# A nanobody against ribosomal protein L18e

## The starting design and how it sat

The starting design was a 125-residue nanobody (VHH), modelled against 50S ribosomal protein L18e from a Candidatus Bathyarchaeota archaeon.

Target sequence: MSRSPELRSRAARKVLLAVEESAKHSRFWKSVEEILSKSRSRRAEVNIGKIARLTKPGDKIVVPGKVLGGGSIKHAVTVAALSFSSTALNKLRAAGCNVMQIDEFAKVEPKGSGVKIIV

Starting design: QVQLVESGGGVVQTGDSLMLSCTVSGHTLSKINVGWFRQTPRKQREFVAAIRAIGGEKIYGNSVKGRFTVSRDNAKNMVYLRMNSLKPEDTAVYFCAVSEVLNRDVEGPENYEYWGQGTQVTVSS

The two are predicted to dock like this:
């Protein structure tokens, strides 16, 4: 299916291409692809507090959108997203989280086994 | 705050149909999985049906497949459970529930963060 034409930044195109390739061989990445391609205004905007509520130490998650700095987190998780606010980065790093771009994460977790999708 | 309110329960006869509604406030249906569970006093909650955020996929428990249909109306923020060909074994309190982790297994009640108060369905023989 066609990609939304609003995804024009070089960084966003790189992530979408990586997700599209991974989706050929993974139900997890197919689900991420479906979310990212639906609509220009439908990318996730997920606060740290929501991540904290929905995860346990050691969890790996993908946010198909932007991570925002609202709330707090006190346990370490791996978080992959399209982007992070500076407040979100500071709080995640202070809690010992691993922070990645989605395309980087797809190389580390090509099947996405055990990974949570949070929007 | 996410809140769930079930409605539509009641007393019906074997063979009847009934439609339950779940009104979801504090969230958008396109971003959550919604499940229906039922419980009798002596048993653990049983999975009935769910509708996923991703793709709108509908999943049914084996005991209700072919008789029950789950659906949603995103504009009204409502999820429905149409129950056809009701049997006395369908007598239970029915709950709707919300999960915010989109790729999680929908059949496990432990995978849902928010629950309604439940509505009683009683099927007379």
């Amino acid at each position: 299916m066609s990609r939304s034409p609003e995804l024009r930044s070089r960084a966003a195109r790189k992530v979408l291409l990586a997700v599209e390739e991974s989706a050929k061989h993974s139900r997890f990445w197919k689900s991420v692809e479906e979310i990212l391609s639906k609509s220009r205004s439908r990318r996730a905007e997920v606060n740290i507090g929501k991540i904290a509520r929905l995860t346990k130490p050691g969890d790996k998650i993908v946010v198909p959108g932007k991570v925002l700095g609202g709330g707090s987190i006190k346990h370490a998780v791996t978080v992959a997203a399209l982007s992070f606010s500076s407040t979100a980065l500071n709080k995640l790093r202070a809690a010992g989280c691993n922070v990645m771009q989605i395309d980087e994460f797809a190389k580390v977790e090509p099947k996405g086994s055990g990974v949570k999708i949070i929007v | 705050q996410v809140q769930l309110v079930e409605s539509g329960g009641g007393v019906v006869q074997t063979g009847d149909s009934l439609m339950l509604s779940c009104t979801v406030s504090g969230h958008t249906l396109s971003k959550i999985n919604v499940g229906w569970f039922r419980q009798t006093p002596r048993k653990q909650r049983e999975f009935v049906a769910a509708i996923r955020a991703i793709g709108g996929e509908k999943i049914y428990g084996n005991s209700v497949k072919g008789r029950f249909t789950v659906s949603r109306d995103n504009a009204k923020n409502m999820v429905y459970l149409r129950m056809n060909s009701l049997k006395p074994e369908d007598t239970a309190v029915y709950f709707c529930a919300v999960s915010e982790v989109l790729n999680r297994d929908v059949e496990g009640p432990e995978n849902y963060e928010y629950w309604g108060q439940g509505t009683q369905v009683t099927v007379s023989s």

Both chains are numbered sequentially, without an antibody numbering scheme. All structures and binding outcomes here were predicted by computer, and none was measured.

The binder's CDR3 lay along the target's C-terminal stretch, V115 to V119, with L102 and N103 hydrogen bonded to the target backbone. Nearby, binder residues E100, V101, E113 and Y114 met a patch formed by the target's K50, R53, L54 and K116. In CDR2, I54 and G55 rested on the target helix carrying S31, E34 and I35, while K31 of CDR1 touched the target's V119.

Each trial made one swap in the working design, meaning the best design up to that point, and was compared with it.

## Along the C-terminal strand and the S31–I35 helix

Trial 1 was N103V in CDR3. The asparagine had hydrogen bonded to the backbone of the target's V115 and I117 and packed against K116 and I117. Against the target, the N103V form was predicted to perform far worse than the working design. It could not be placed with confidence, so its contacts were unknown. Valine has no polar side-chain group, and the loss of those hydrogen bonds was the likely cause.

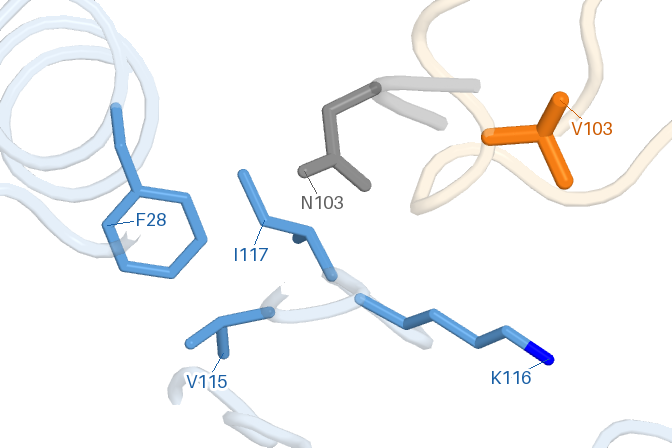
N103V laid onto the earlier pose, with the old side chain in gray, the new one in orange and target residues F28, V115, K116 and I117 in blue. In every panel, a dashed line is a polar contact in that particular model; the discussion ignores those that don't recur across predictions.

Trial 2 made the swap I54T in CDR2, where isoleucine had packed against S31 and I35 of the target helix. The computed binding call was much weaker than for the working design, and no reliable pose emerged. Threonine keeps the branched shape but is smaller and more polar, so it probably covered the greasy side chain of I35 less well.

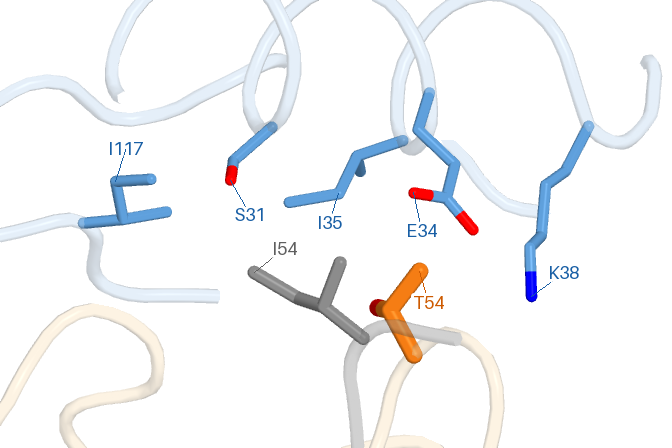
I54T overlaid on the earlier pose, near target residues S31, E34, I35 and K38.

Trial 3 tested L102F. This CDR3 leucine had formed a backbone-to-backbone hydrogen bond with the target's I117 and nestled against I117 and V119. Relative to the working design, L102F was predicted to bind far worse, and its position on the target was uncertain. Phenylalanine is also hydrophobic, which suggested a problem of shape: a rigid ring may not fit where the backbones come so close.

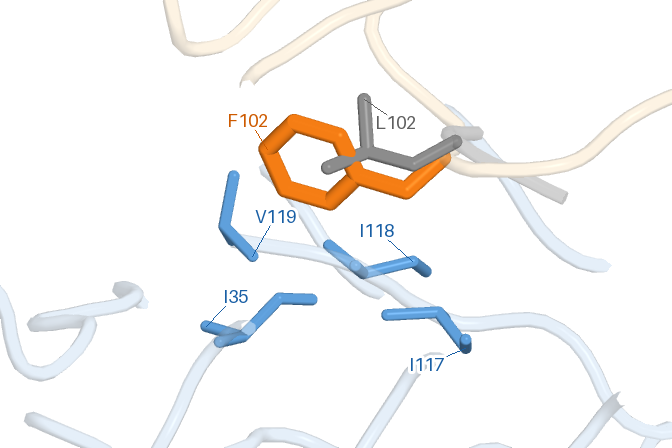
L102F set on the earlier pose, among target residues I35, I117, I118 and V119.

Trial 4, L102Y, replaced the same leucine beside the target's I117 and V119 with tyrosine. The variant's predicted affinity sank far below that of the working design, again without a trustworthy pose. Tyrosine has the bulk of phenylalanine plus a hydroxyl that is costly to bury, so the result fitted the idea of a site too tight for a ring.

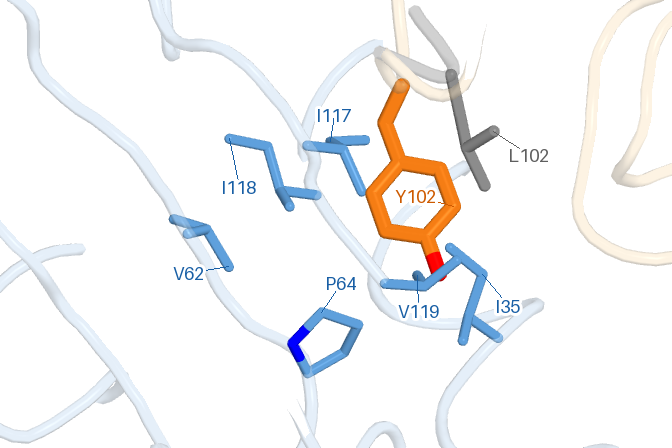
L102Y superimposed on the earlier pose, with target residues I35, P64, I117 and V119.

Trial 5 was N103G, which removed the side chain that had reached the target backbone at V115 and I117. All told, the variant was expected to bind much more weakly than the working design, and the modelling did not settle on an arrangement. Glycine adds no bulk, so crowding could hardly be blamed. As with valine, the missing amide was the simplest explanation, perhaps compounded by a floppier loop.

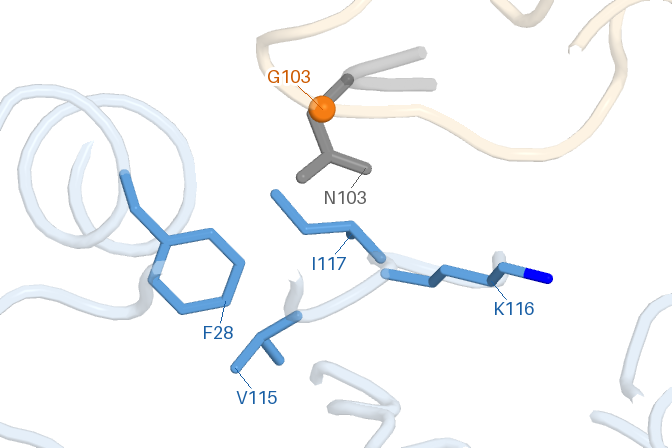
N103G, shown with target residues F28, V115, K116 and I117.

## CDR3 and the surface from K50 to the C terminus

Trial 6 introduced E100F. The CDR3 glutamate had made salt bridges with the target's K50 and R53 and packed against K50 and L54. The E100F form was predicted to perform far better against the target, and it became the working design.

F100 lay against the target's K50 and V119, and its backbone formed a hydrogen bond with that of V119. The salt bridges were gone, as were the contact of binder K31 with V119 and the hydrogen bond from binder Y114 to R53. Exposed salt bridges often contribute little because water competes for both partners. The ring probably gained more by covering the valine and the hydrocarbon part of the lysine, while the new backbone bond extended the pairing begun by L102.

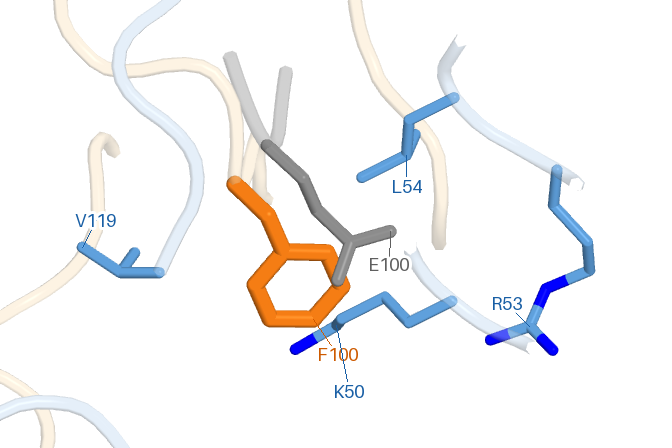
E100F, shown with target residues K50, R53, L54 and V119.

Trial 7 made the swap N111E at a CDR3 position that had no steady contact with the target. The predicted binding was weaker than that of the working design. The glutamate found no lasting partner on the target either, so the contacts did not explain the drop. An effect on the shape of the loop was possible.

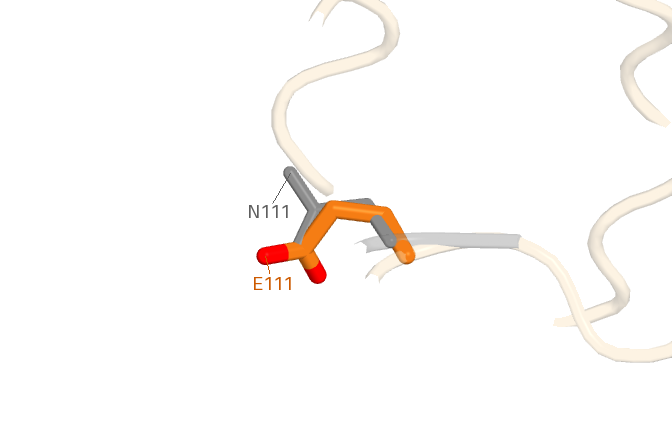
N111E, with no target residue close enough to be drawn.

Trial 8 was F100N, exchanging the ring that lay on the target's K50 and V119 for a small amide. Relative to the working design, F100N was expected to bind far worse, and no dependable pose was found. Asparagine offers neither the broad nonpolar face of phenylalanine nor the charge of the original glutamate, so it probably had little to hold it there.

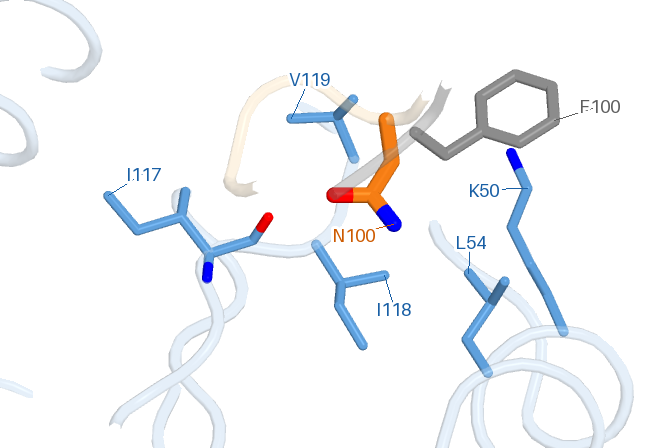
F100N laid onto the earlier pose, near target residues K50, L54, I117 and V119.

Trial 9 tested N103E, at the asparagine that bonded to the target's V115 and I117 backbone and leaned on K116. The variant's computed affinity fell far below that of the working design, and its placement was unresolved. A negative charge might seem suited to the neighbouring lysine, but glutamate is longer than asparagine and its side chain cannot donate a hydrogen bond. It probably could not reproduce the bonds to the backbone.

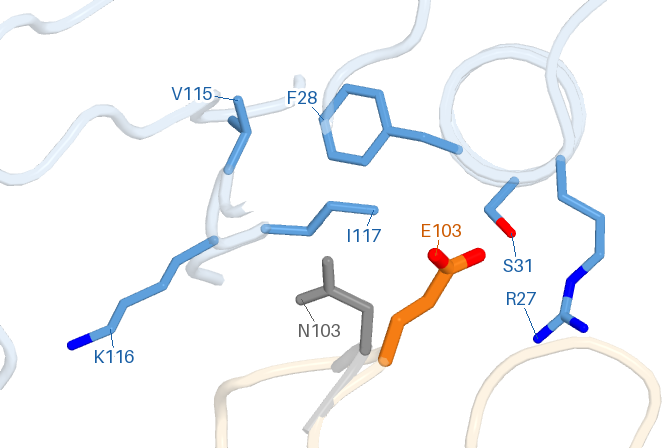
N103E overlaid on the earlier pose, with target residues R27, F28, V115, K116 and I117.

Trial 10, F100I, put an aliphatic side chain in place of the ring against the target's K50 and V119. Overall, the variant was predicted to bind much more weakly than the working design, with no convincing pose. Hydrophobicity alone therefore seemed insufficient. Isoleucine is shorter and branches close to the backbone, and it may not span the two target residues as a flat ring can.

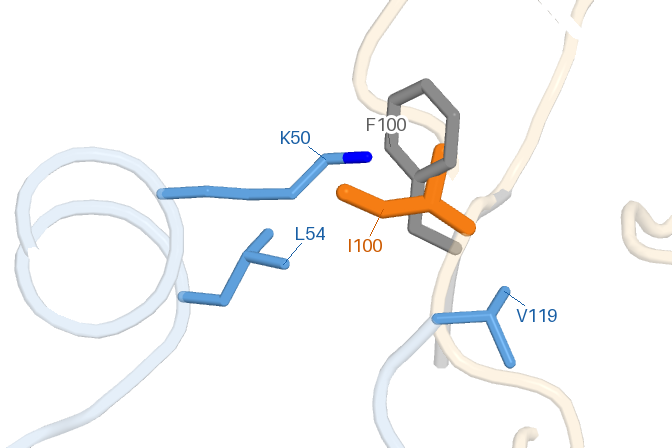
F100I set on the earlier pose, beside target residues K50, L54 and V119.

## Around the target's E34, K116 and I117

Trial 11 was G55N in CDR2, where the glycine backbone had hydrogen bonded to the target's E34. Against the target, the G55N form was predicted to perform on a par with the working design, and the swap was not kept. N55 only grazed E34. The original hydrogen bond was apparently a minor contribution, and the position had room for a side chain.

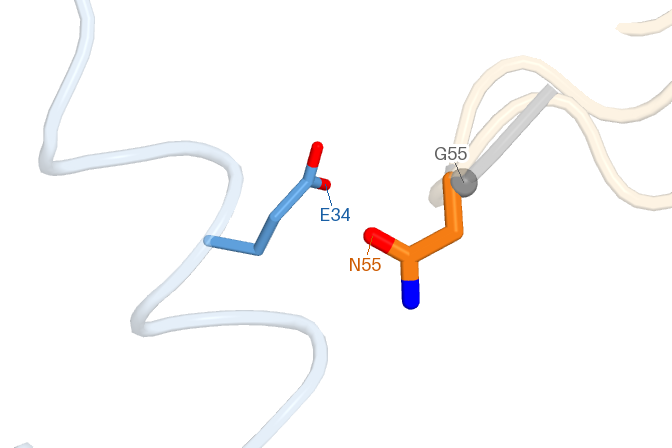
G55N, shown with target residue E34.

Trial 12 repeated L102Y, now with F100 present. The leucine still paired its backbone with the target's I117 and packed on I117 and V119. The computed call was greatly weakened binding relative to the working design, and the complex could not be modelled with confidence. The change at position 100 had evidently not made room for a ring at 102.

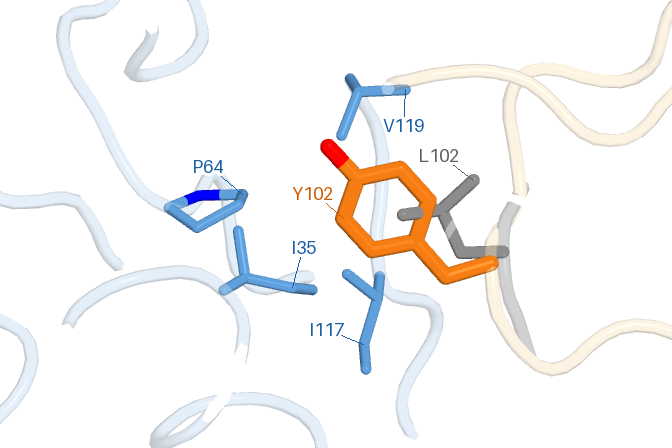
L102Y superimposed on the earlier pose, among target residues I35, P64, I117 and V119.

Trial 13 made the swap R104D. This CDR3 arginine had sat close to the target's K116, putting two positive charges together. Relative to the working design, R104D was expected to bind about the same, so arginine stayed. The aspartate made no persistent contact with the target. Any repulsion had probably been mild, as it often is when flexible side chains can move apart in water.

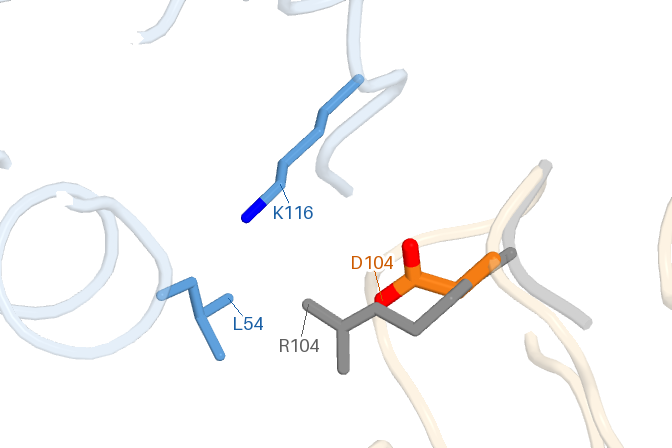
R104D, shown with target residues L54 and K116.

Trial 14, R104E, gave the same position beside the target's K116 a longer acidic side chain. The variant's predicted affinity stayed level with that of the working design, and it was not carried forward. Glutamate just brushed K116. Together, the two charge reversals suggested that this position lay at the rim of the interface, where charge mattered little.

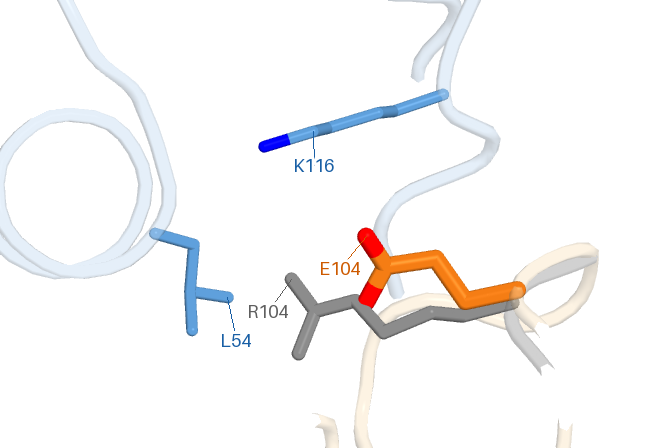
R104E, shown with target residues L54 and K116.

Trial 15 tested N103L, replacing the amide bonded to the target's V115 and I117 backbone with a nonpolar group of similar shape. Taken as a whole, the variant was predicted to bind far more weakly than the working design, and it lacked a well-defined pose. Since leucine roughly preserves the outline of asparagine, this was the clearest sign that the hydrogen bonds mattered. Valine, glycine and glutamate had pointed the same way.

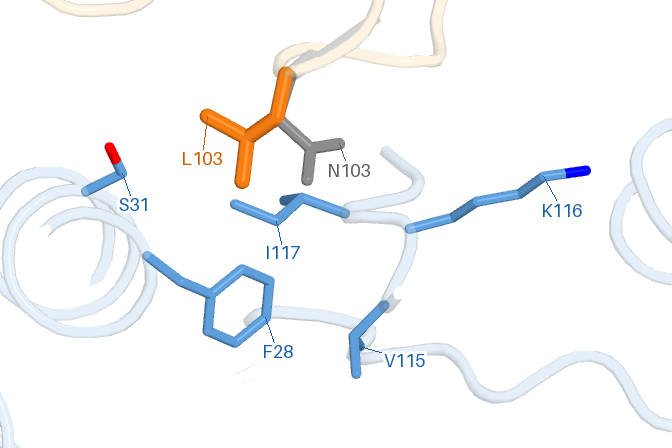
N103L laid onto the earlier pose, with target residues F28, S31, V115, K116 and I117.

## Where the three CDRs meet the target

Trial 16 was F100G, which stripped away the CDR3 ring resting on the target's K50 and V119. The F100G form was predicted to perform far worse against the target than the working design, and no firm pose was obtained. Glycine could in principle still make the backbone bond to V119, so the ring was probably needed both for packing and to hold the backbone in place.

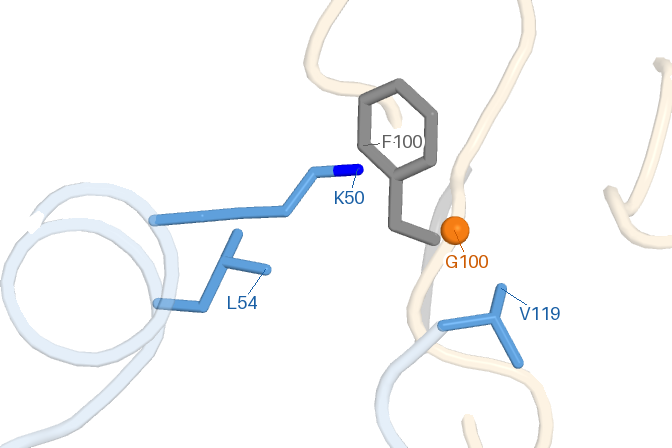
F100G overlaid on the earlier pose, near target residues K50, L54 and V119.

Trial 17 introduced I54K at the CDR2 isoleucine that sat on the target's S31 and I35. The modelled binding was much weaker than for the working design, and the binder's position was left in doubt. The target's E34 was nearby, but any attraction to lysine did not appear to compensate. As with threonine, the likely cost was the loss of a compact nonpolar contact with the helix.

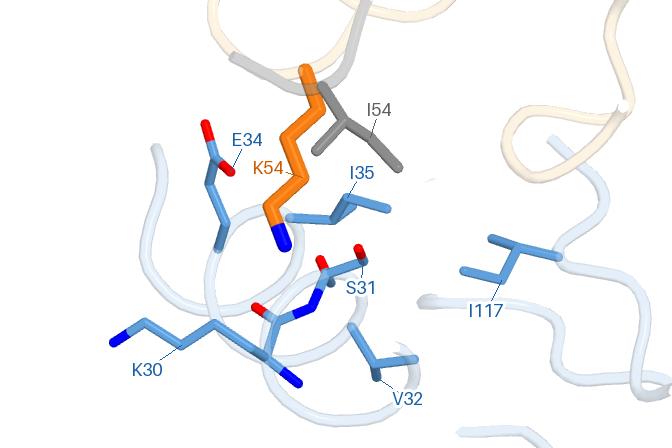
I54K set on the earlier pose, with target residues K30, S31, E34 and I35.

Trial 18 made the swap K31M in CDR1. In the working design, this lysine had packed against the target's R42 and hydrogen bonded to its backbone. Relative to that design, K31M was predicted to bind better, and it was adopted. M31 packed against the target's A44 instead. Methionine keeps a long, flexible side chain without the charge, which probably suited the small nonpolar alanine and avoided placing a positive group near the target's R42 and R43.

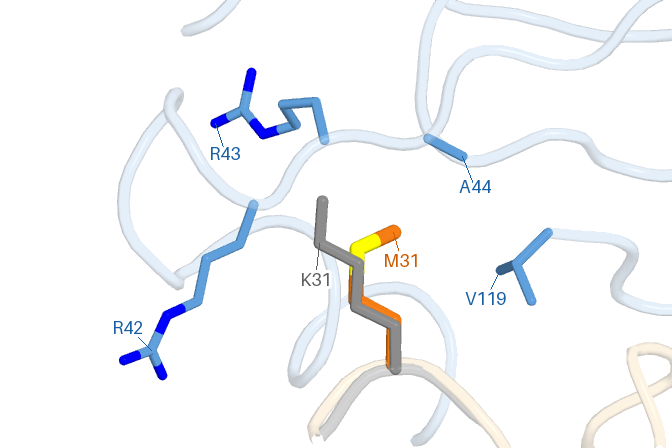
K31M, shown with target residues R42, R43, A44 and V119.

## The resulting interface

The best design overall carried K31M/E100F. It was predicted to bind far better than the starting design, and its interface was modelled with confidence.

Final design: QVQLVESGGGVVQTGDSLMLSCTVSGHTLSMINVGWFRQTPRKQREFVAAIRAIGGEKIYGNSVKGRFTVSRDNAKNMVYLRMNSLKPEDTAVYFCAVSFVLNRDVEGPENYEYWGQGTQVTVSS

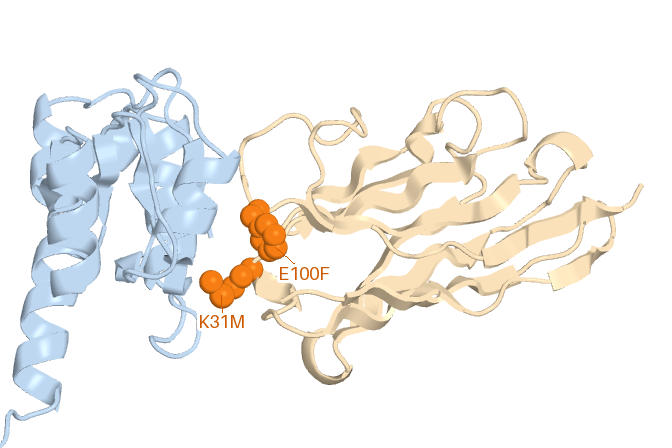
The whole final complex, with the target in pale blue, the binder in pale orange and the side chains that differ from the start as orange spheres.

## What this target wants from a binder

The predictions favored a CDR3 that paired with the target's C-terminal backbone and covered the nonpolar surface beside it. Binder position 100 did best with phenylalanine, lying on K50 and V119, in preference to a salt-bridging glutamate or to asparagine, isoleucine or glycine. Position 102 favored leucine, which in the final model packed on I35, I117 and V119 and fared far better than either aromatic replacement. Position 103 favored asparagine, whose amide could bond to the backbone of V115 and I117. Binder residues V101 and E113 also touched the target's L54 but were never varied.

Outside CDR3, the predictions favored isoleucine at position 54 against the target's S31 and I35, and methionine over lysine at position 31, beside A44. Positions 55 and 104 tolerated the swaps tried but gained nothing from them.

The changes to avoid, on this computed evidence, were smaller side chains at 100, rings at 102, loss of the amide at 103, polar or charged residues at 54, and glutamate at 111. Although the site was rich in lysine and arginine, none of the added acidic residues improved predicted binding. The gains came with well-fitted nonpolar side chains alongside the backbone hydrogen bonds.